The chemical problem at this site was how to cover a patch of aromatic and aliphatic side chains while accommodating the charged and amide groups around it. Burying nonpolar surface generally helps proteins associate, whereas a polar group taken out of water needs a new partner. The site lay across helices of a STAS domain-containing protein from Nitrospiria, and the binder was a 63-residue miniprotein that met it with two helices. Every structure and binding outcome described here was computed, not measured.

Target sequence: MYCEQRVRNGTTILECFGRFDETDTNQFVQTLEQLQGQGIRDIILNLSPVYYLDPKVVNLLIFAQQFIQANAGTISLVSPLSSVRNELIRGNIHNTIPTFESLYDAMHRPHSAYAECSS

Starting binder: HFSSSNEILEYFKERFKERAAELRENLDPGEFREALRELFREMFRRFDEAWEEFKKEQAKKAQ

Structure prediction before any mutation:
């Protein structure tokens, strides 16, 4: 797995490519710890270029959310297409972590309960 | 001892929340961030071990 980091509008975007399996979990945890140590709180995890997702990784994402929230941060996902989406559904990610169909939607999500009605 | 995989996940999620709250109450911000990282690694490791043991037991029963 290969991940790129970039910052846009104060939000850090982690874009991951290829297979996300159990051999990648230590690196992913280390990345989150480094971001937390840098004071970064708001993360978008873009999984759209991922074509394989290990069930163990799905569970890790839930714990990553707990870690980020404990540090007063947020995490949201950009959903991968295809069969990888099924692994997220089986792990109940869609009811636990805010998940979007595109990076644009994830970046423009209203944070206010009274966000303007936009179509 | 756990009767389902969802019970394992919920147990460790709740335990993480409780321990993180204790760390925040008792530590300075710098110490909190370091302790929280250690808690994250340890709780996921323990969850993963319990999950793998549960899956092994279920696989034997399904034979």
């Amino acid at each position: 797995m290969y991940c790129e980091q970039r910052v846009r509008n104060g939000t850090t975007i982690l874009e991951c490519f290829g297979r996300f399996d159990e051999t990648d979990t230590n690196q992913f945890v280390q990345t989150l710890e480094q971001l937390q140590g840098q004071g970064i709180r708001d993360i978008i995890l873009n999984l759209s270029p991922v074509y394989y997702l290990d069930p163990k990784v799905v569970n890790l994402l839930i714990f990553a959310q707990q870690f980020i929230q404990a540090n007063a941060g947020t995490i949201s996902l950009v959903s991968p297409l295809s069969s990888v989406r099924n692994e997220l559904i089986r792990g109940n990610i869609h009811n636990t972590i805010p998940t979007f169909e595109s990076l644009y939607d994830a970046m423009h999500r209203p944070h206010s309960a009274y966000a303007e009605c936009s179509s | 001892h756990f009767s389902s995989s969802n019970e394992i996940l919920e147990y460790f999620k709740e335990r993480f929340k409780e321990r993180a709250a204790e760390l925040r109450e008792n530590l300075d911000p710098g110490e909190f961030r370091e302790a929280l990282r250690e808690l994250f690694r340890e709780m996921f490791r323990r969850f993963d071990e319990a999950w793998e043991e549960f899956k092994k037991e279920q696989a034997k029963k399904a034979q």

Each step changed the incumbent, meaning the best design up to that point.

## Step 1: R33Q and L36Y

On binder helix 2, R33 grazed target Q36 and N71, while L36 lay against target F67 and A70. Relative to the incumbent, R33Q with L36Y was predicted to disfavor complex formation, and the pair was dropped. Both new residues met target E33, and Y36 also touched target F67 and hydrogen-bonded to target Q36. The pose shifted and helix 1 lost contact with target I62, a possible cost that could not be assigned to either change.

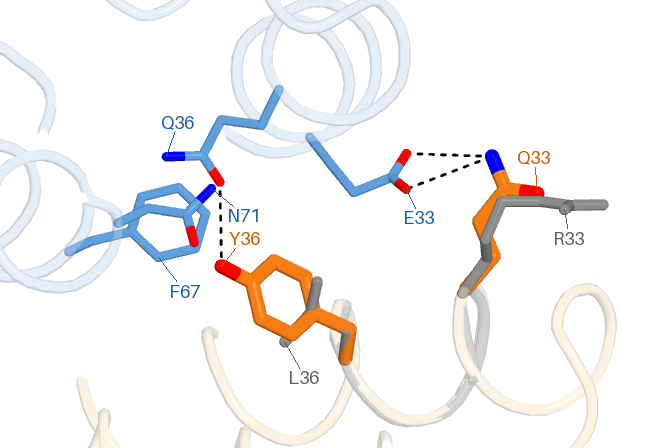
L36Y and R33Q, with the old binder laid onto the new pose, showing old side chains in gray, new ones in orange, and target E33, Q36, F67 and N71 in blue. Each close-up shows one of several predicted models, with close polar atoms joined by dashes; the description keeps to bonds found in a majority of the models.

## Step 2: K13I and F44Y

Binder K13, on helix 1, rested on target I62, and binder F44, on helix 2, covered target L60 and F63. In the K13I/F44Y variant, predicted recognition of the target improved, and it became the incumbent. I13 reached target F63 and Q66 as well as I62, while Y44 kept the old ring's partners. Broader nonpolar packing by isoleucine was a plausible reason, although neither change was tested alone.

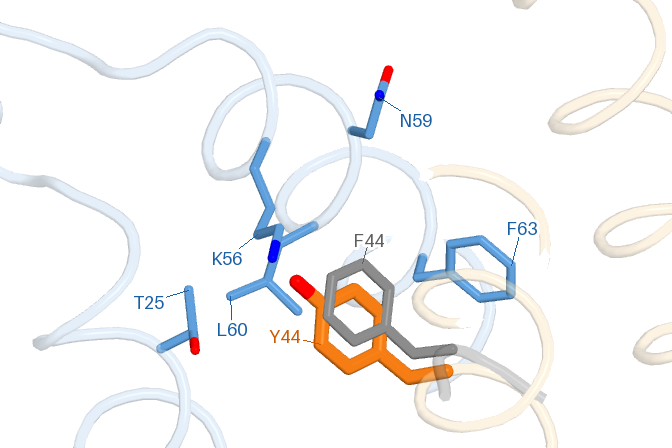
F44Y with target T25, K56, N59, L60 and F63.

## Step 3: E52L

E52, on binder helix 2, formed a salt bridge with target K56 but also sat near the like charge of target E22. The modelled grip of the E52L variant loosened, so glutamate stayed. Leucine found no lasting partner, suggesting that the salt bridge had been worth more than relief from the repulsion.

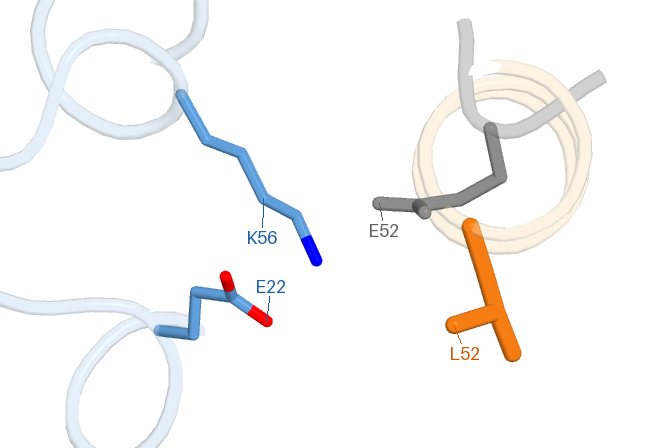
E52L with target E22 and K56.

## Step 4: L36Q

In the incumbent, binder L36 nestled against target F67, A70 and N71. L36Q was expected to weaken the complex and was set aside. The glutamine still touched target F67, and it hydrogen-bonded to that residue's backbone and to target Q36 and N71. Those bonds probably failed to repay the cost of taking an amide out of water.

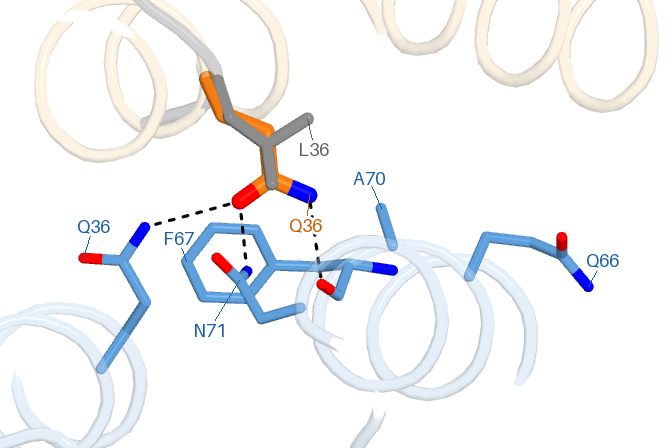
L36Q with target Q36, F67, A70 and N71.

## Step 5: F40V

F40, on binder helix 2, sat among target V29, L32, F63, A64 and F67. Compared with the incumbent, F40V was predicted to disfavor complex formation strongly and was rejected. Valine reached only target V29 and F67, and nearby binder residues lost contacts with target Q36 and N71. The small side chain apparently left a hydrophobic pocket underfilled.

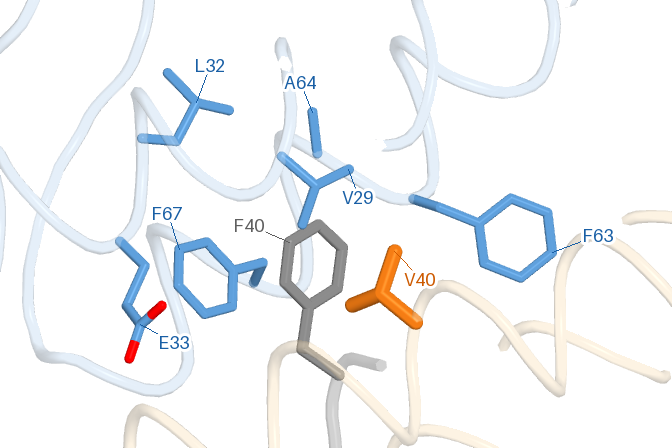
F40V amid target V29, L32, F63, A64 and F67.

## Step 6: L9N

L9, on binder helix 1, leaned on target I62 and F63. In the L9N variant, computed recognition was poorer than in the incumbent, so leucine remained. Asparagine hydrogen-bonded to target N59, but binder positions 9, 12 and 13 all lost contact with target F63. New contacts from binder F16 and Y44 seemingly could not make up for that packing.

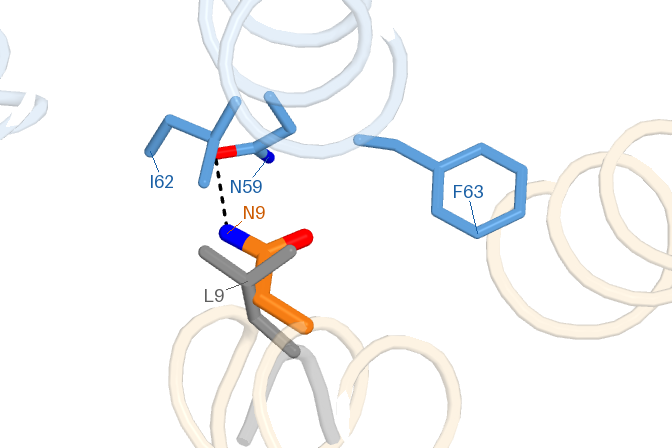
L9N with target N59, I62 and F63.

## Step 7: F16L and F40L

Binder F16, on helix 1, lay over target Q66 and F67, while binder F40 filled its pocket. The predicted grip of the F16L/F40L variant loosened greatly, and both rings were retained. L16 only brushed target F63 and Q66, and L40 missed target L32 and A64. Hydrophobicity without the rings' reach appeared insufficient, though the two effects could not be separated.

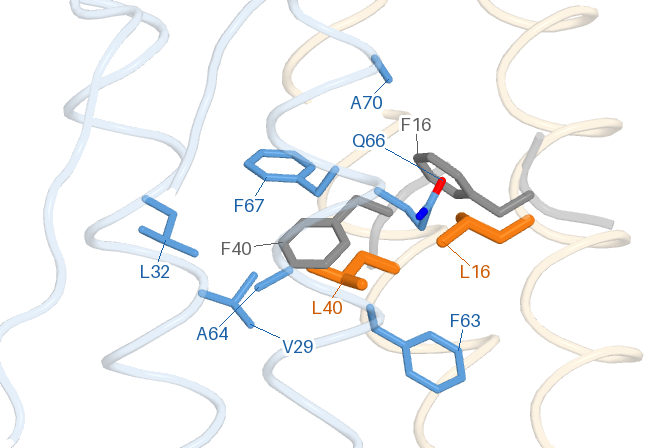
F40L and F16L with target V29, L32, F63, A64, Q66 and F67.

## Step 8: L36F and R41A

Binder L36 touched target F67, A70 and N71. Farther along helix 2, R41 lay against target V29 and formed a salt bridge with target E33. L36F with R41A was expected to weaken the complex greatly and was discarded. F36 kept leucine's partners, but A41 scarcely reached target E33, and binder R33 and R37 lost their hydrogen bonds to target Q36. The lost polar contacts, the bulkier ring or both may have been responsible.

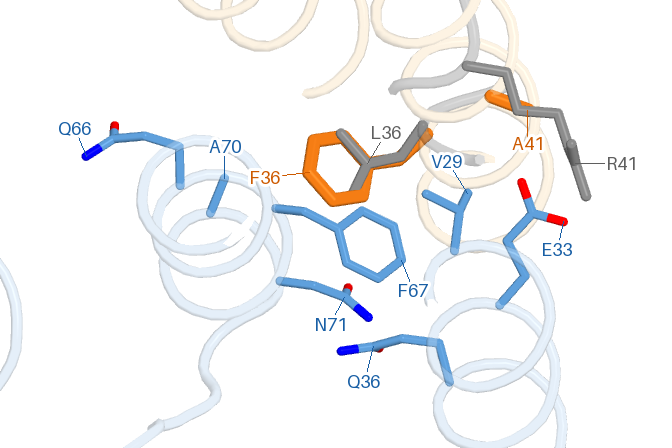
L36F and R41A with target V29, E33, Q36, F67, A70 and N71.

## Step 9: F32Y and R41N

Binder F32, on helix 2, rested on target A70, and binder R41 met target V29 and E33. Relative to the incumbent, F32Y with R41N left predicted complex formation about the same and was not adopted. Y32 hydrogen-bonded to the backbone of target A70, and N41 to target E33. These bonds may have offset the missing salt bridge.

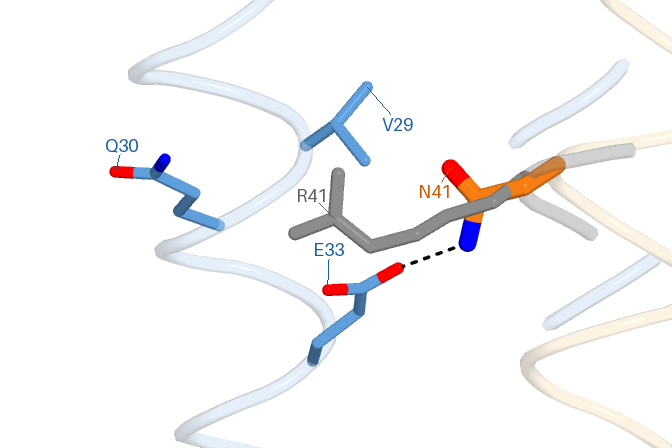
R41N with target V29, Q30 and E33.

## Step 10: F40I and R41F

Binder F40 occupied the hydrophobic pocket, and its neighbor R41 paired with target E33. In the F40I/R41F variant, predicted recognition was far poorer, so the incumbent stood. I40 held only target F63 and F67, while F41 lay on target T25, N26 and V29. Binder R37 took over the salt bridge to target E33, making poor pocket filling a likely, though not isolated, cause.

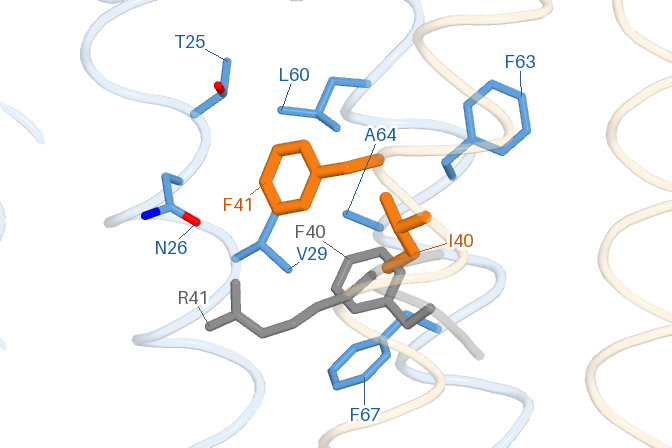
F40I and R41F with target T25, N26, V29, F63 and F67.

## Step 11: F40M

The ring of binder F40 spanned from target V29 and L32 to F63, A64 and F67. The computed grip of the F40M variant loosened sharply, and phenylalanine stayed. Methionine kept target V29, F63 and F67 but, like the other aliphatic replacements, missed L32 and A64. A flexible chain evidently could not stand in for a broad, rigid ring.

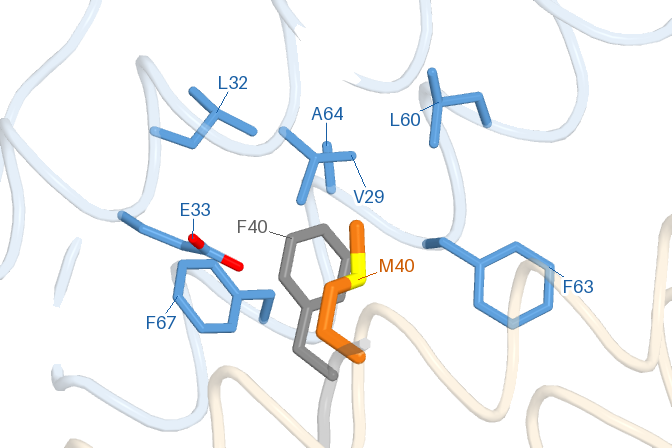
F40M amid target V29, L32, F63, A64 and F67.

## Step 12: F12Y and F40E

Binder F12, on helix 1, touched target F63, which also lined the pocket around binder F40. F12Y with F40E was expected to weaken the complex severely and was rejected. The variant could not be placed reliably on the target, so its contacts were unknown. A carboxylate facing a nonpolar pocket was the likelier problem, but F12Y could have contributed.

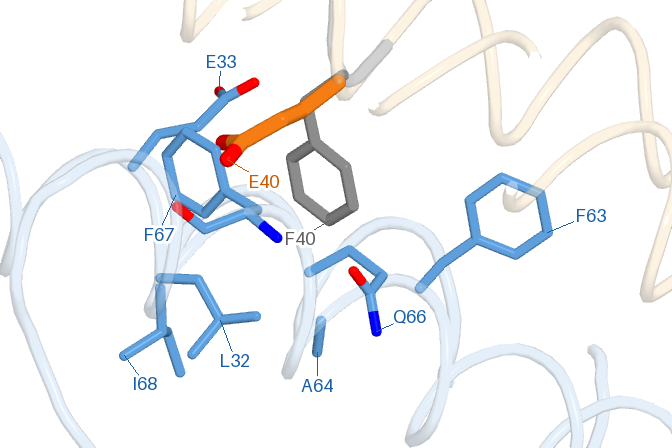
F40E, with the variant laid onto the earlier design's pose, beside target L32, F63, A64 and F67.

## Step 13: F32P and D48E

On binder helix 2, F32 contacted target A70 and D48 formed a salt bridge with target K56. Against the incumbent, F32P with D48E was predicted to disfavor complex formation strongly, and neither was kept. P32 had no persistent target contact, E48 only skimmed target K56, and binder F40 lost target L32. Proline, lacking a backbone NH, may have disturbed the helix, adding to the loss of the charge pair.

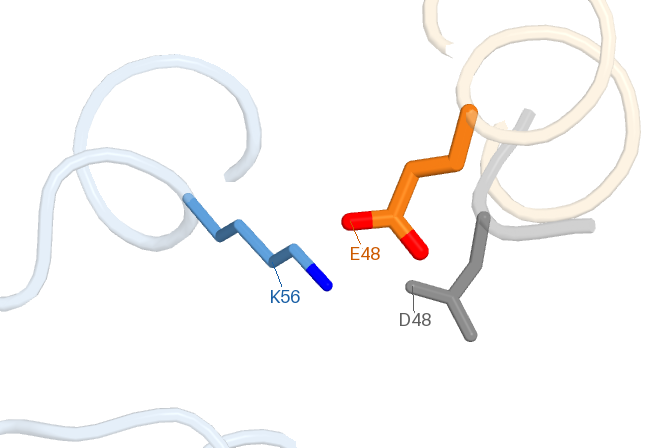
D48E with target K56.

## Step 14: W51Y

W51, on binder helix 2, lay against target N59. In the W51Y variant, modelled recognition roughly equalled that of the incumbent, which was retained. Tyrosine hardly reached target N59, suggesting that this contact contributed little.

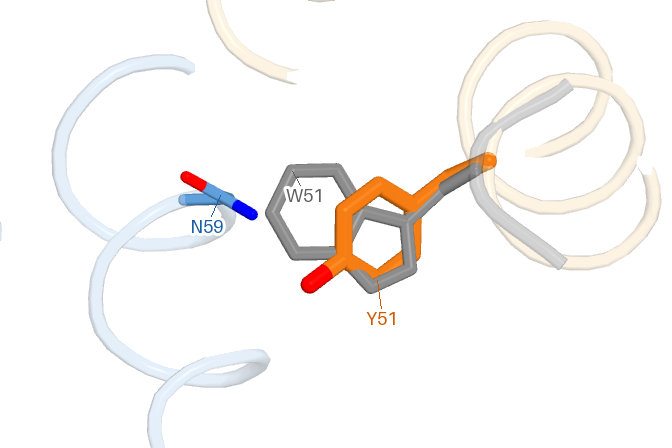
W51Y with target N59.

## Step 15: D48R

D48R reversed the charge of a binder residue paired with target K56. The variant's predicted grip tightened, and it became the incumbent. R48 formed a salt bridge with target E22 instead, and other contacts rearranged, with binder Y44 gaining target T25 and binder L9 trading target I62 for N59. Arginine's length and charge probably gave it access to a more favorable partner.

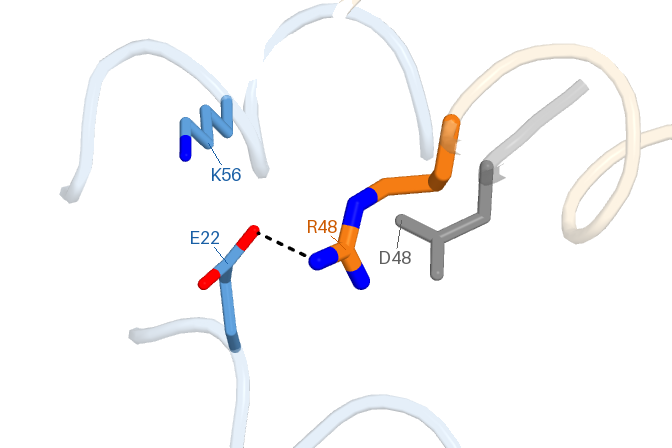
D48R with target E22 and K56.

## Step 16: F32L

Binder F32 now only grazed target A70 and N71. F32L was expected to weaken the complex greatly and was dropped. Leucine made no stable target contact, while binder F16 gained target A70. These small differences did not explain so large a loss, though the ring may have supported the binder's own fold.

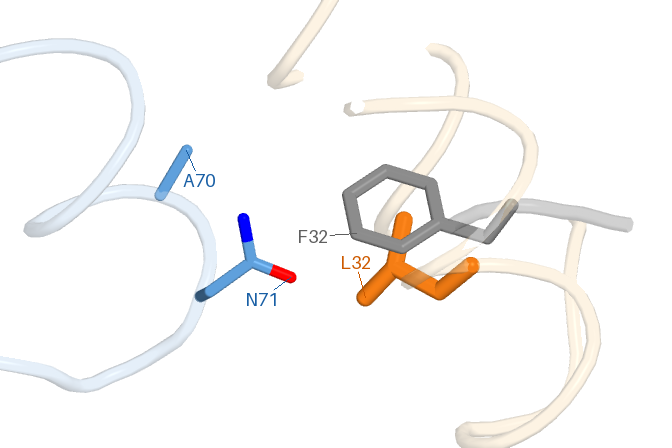
F32L with target A70 and N71.

## Step 17: Y44T

Binder Y44 covered target T25, L60 and F63 and hydrogen-bonded to the backbone of target K56. Relative to the incumbent, Y44T was predicted to disfavor complex formation strongly, so tyrosine remained. Threonine made only glancing contact with target V29 and L60, and binder F40 lost target L60. The short side chain presumably could not span the surface that either aromatic ring had covered.

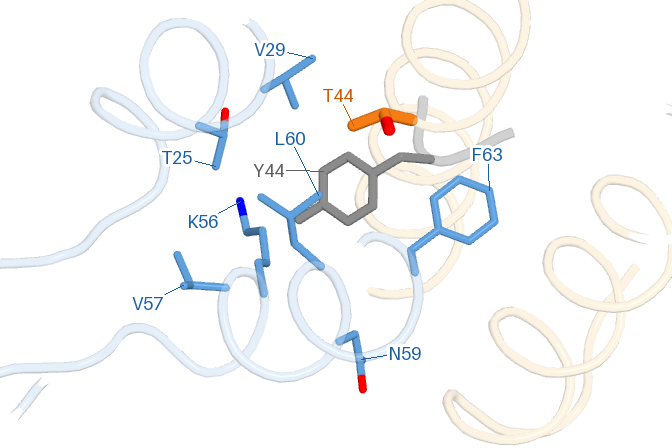
Y44T with target T25, V29, K56, L60 and F63.

## Step 18: R37Y and E38A

On binder helix 2, R37 lay against target E33, while E38 had no regular target partner. In the R37Y/E38A variant, predicted recognition improved over the incumbent, and both changes were kept. Y37 spread across target V29, Q30, E33 and F67, whereas A38 stayed out of contact. Wider packing was a plausible cause, but alanine may also have helped by stabilizing the helix.

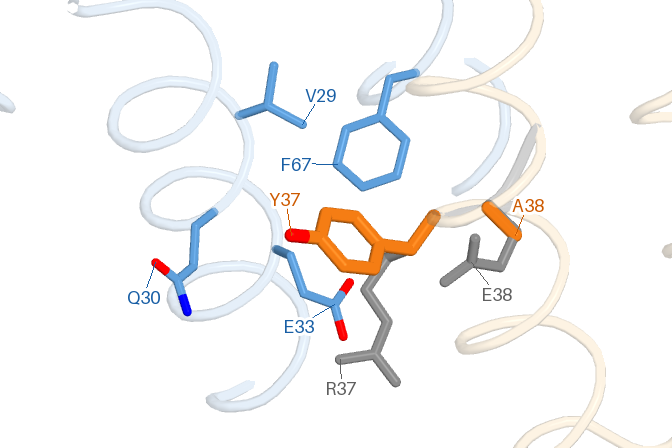
R37Y and E38A with target V29, Q30, E33 and F67.

## What the predictions favored

The best design carried K13I, R37Y, E38A, F44Y and D48R. It was predicted to bind far better than the starting design, with a confidently modelled interface.

Final binder: HFSSSNEILEYFIERFKERAAELRENLDPGEFREALYALFREMYRRFREAWEEFKKEQAKKAQ

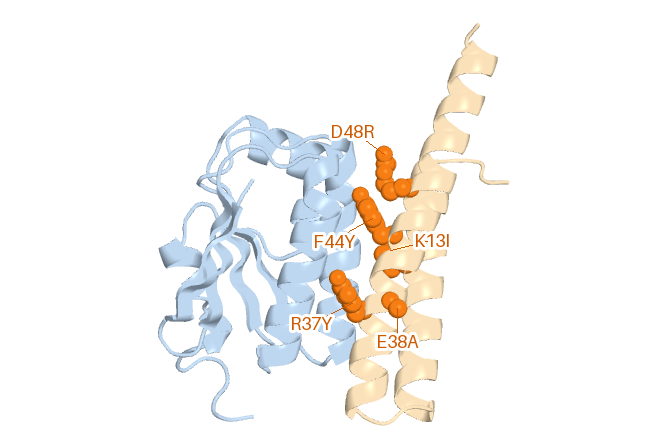
The whole final complex, with the target pale blue, the binder pale orange and side chains that differ from the start as orange spheres.

Above all, the predictions favored aromatic side chains on binder helix 2. F40 filled the pocket formed by target V29, L32, L60, F63, A64 and F67, and every variant that replaced it fared far worse. Binder position 44 favored a ring over target L60 and F63, and position 32 favored one despite little target contact. Tyrosine at binder position 37, tested only alongside A38, extended the covered surface.

Around that core, the favored binder had nonpolar L9, F12, I13 and F16 along the target helix bearing F63 and F67, with binder L36 against target F67 and A70. At the charged edge, arginine at binder position 48, paired with target E22, was preferred to aspartate. Glutamate was preferred to leucine at binder position 52, although it was not among the final contacts.

The predictions argued against shrinking the rings at binder positions 32, 40 and 44, and against trading the leucines at 9 and 36 for amides, even when new hydrogen bonds formed. On the weaker evidence of paired changes, they also discouraged a charge in the central pocket and a proline in helix 2.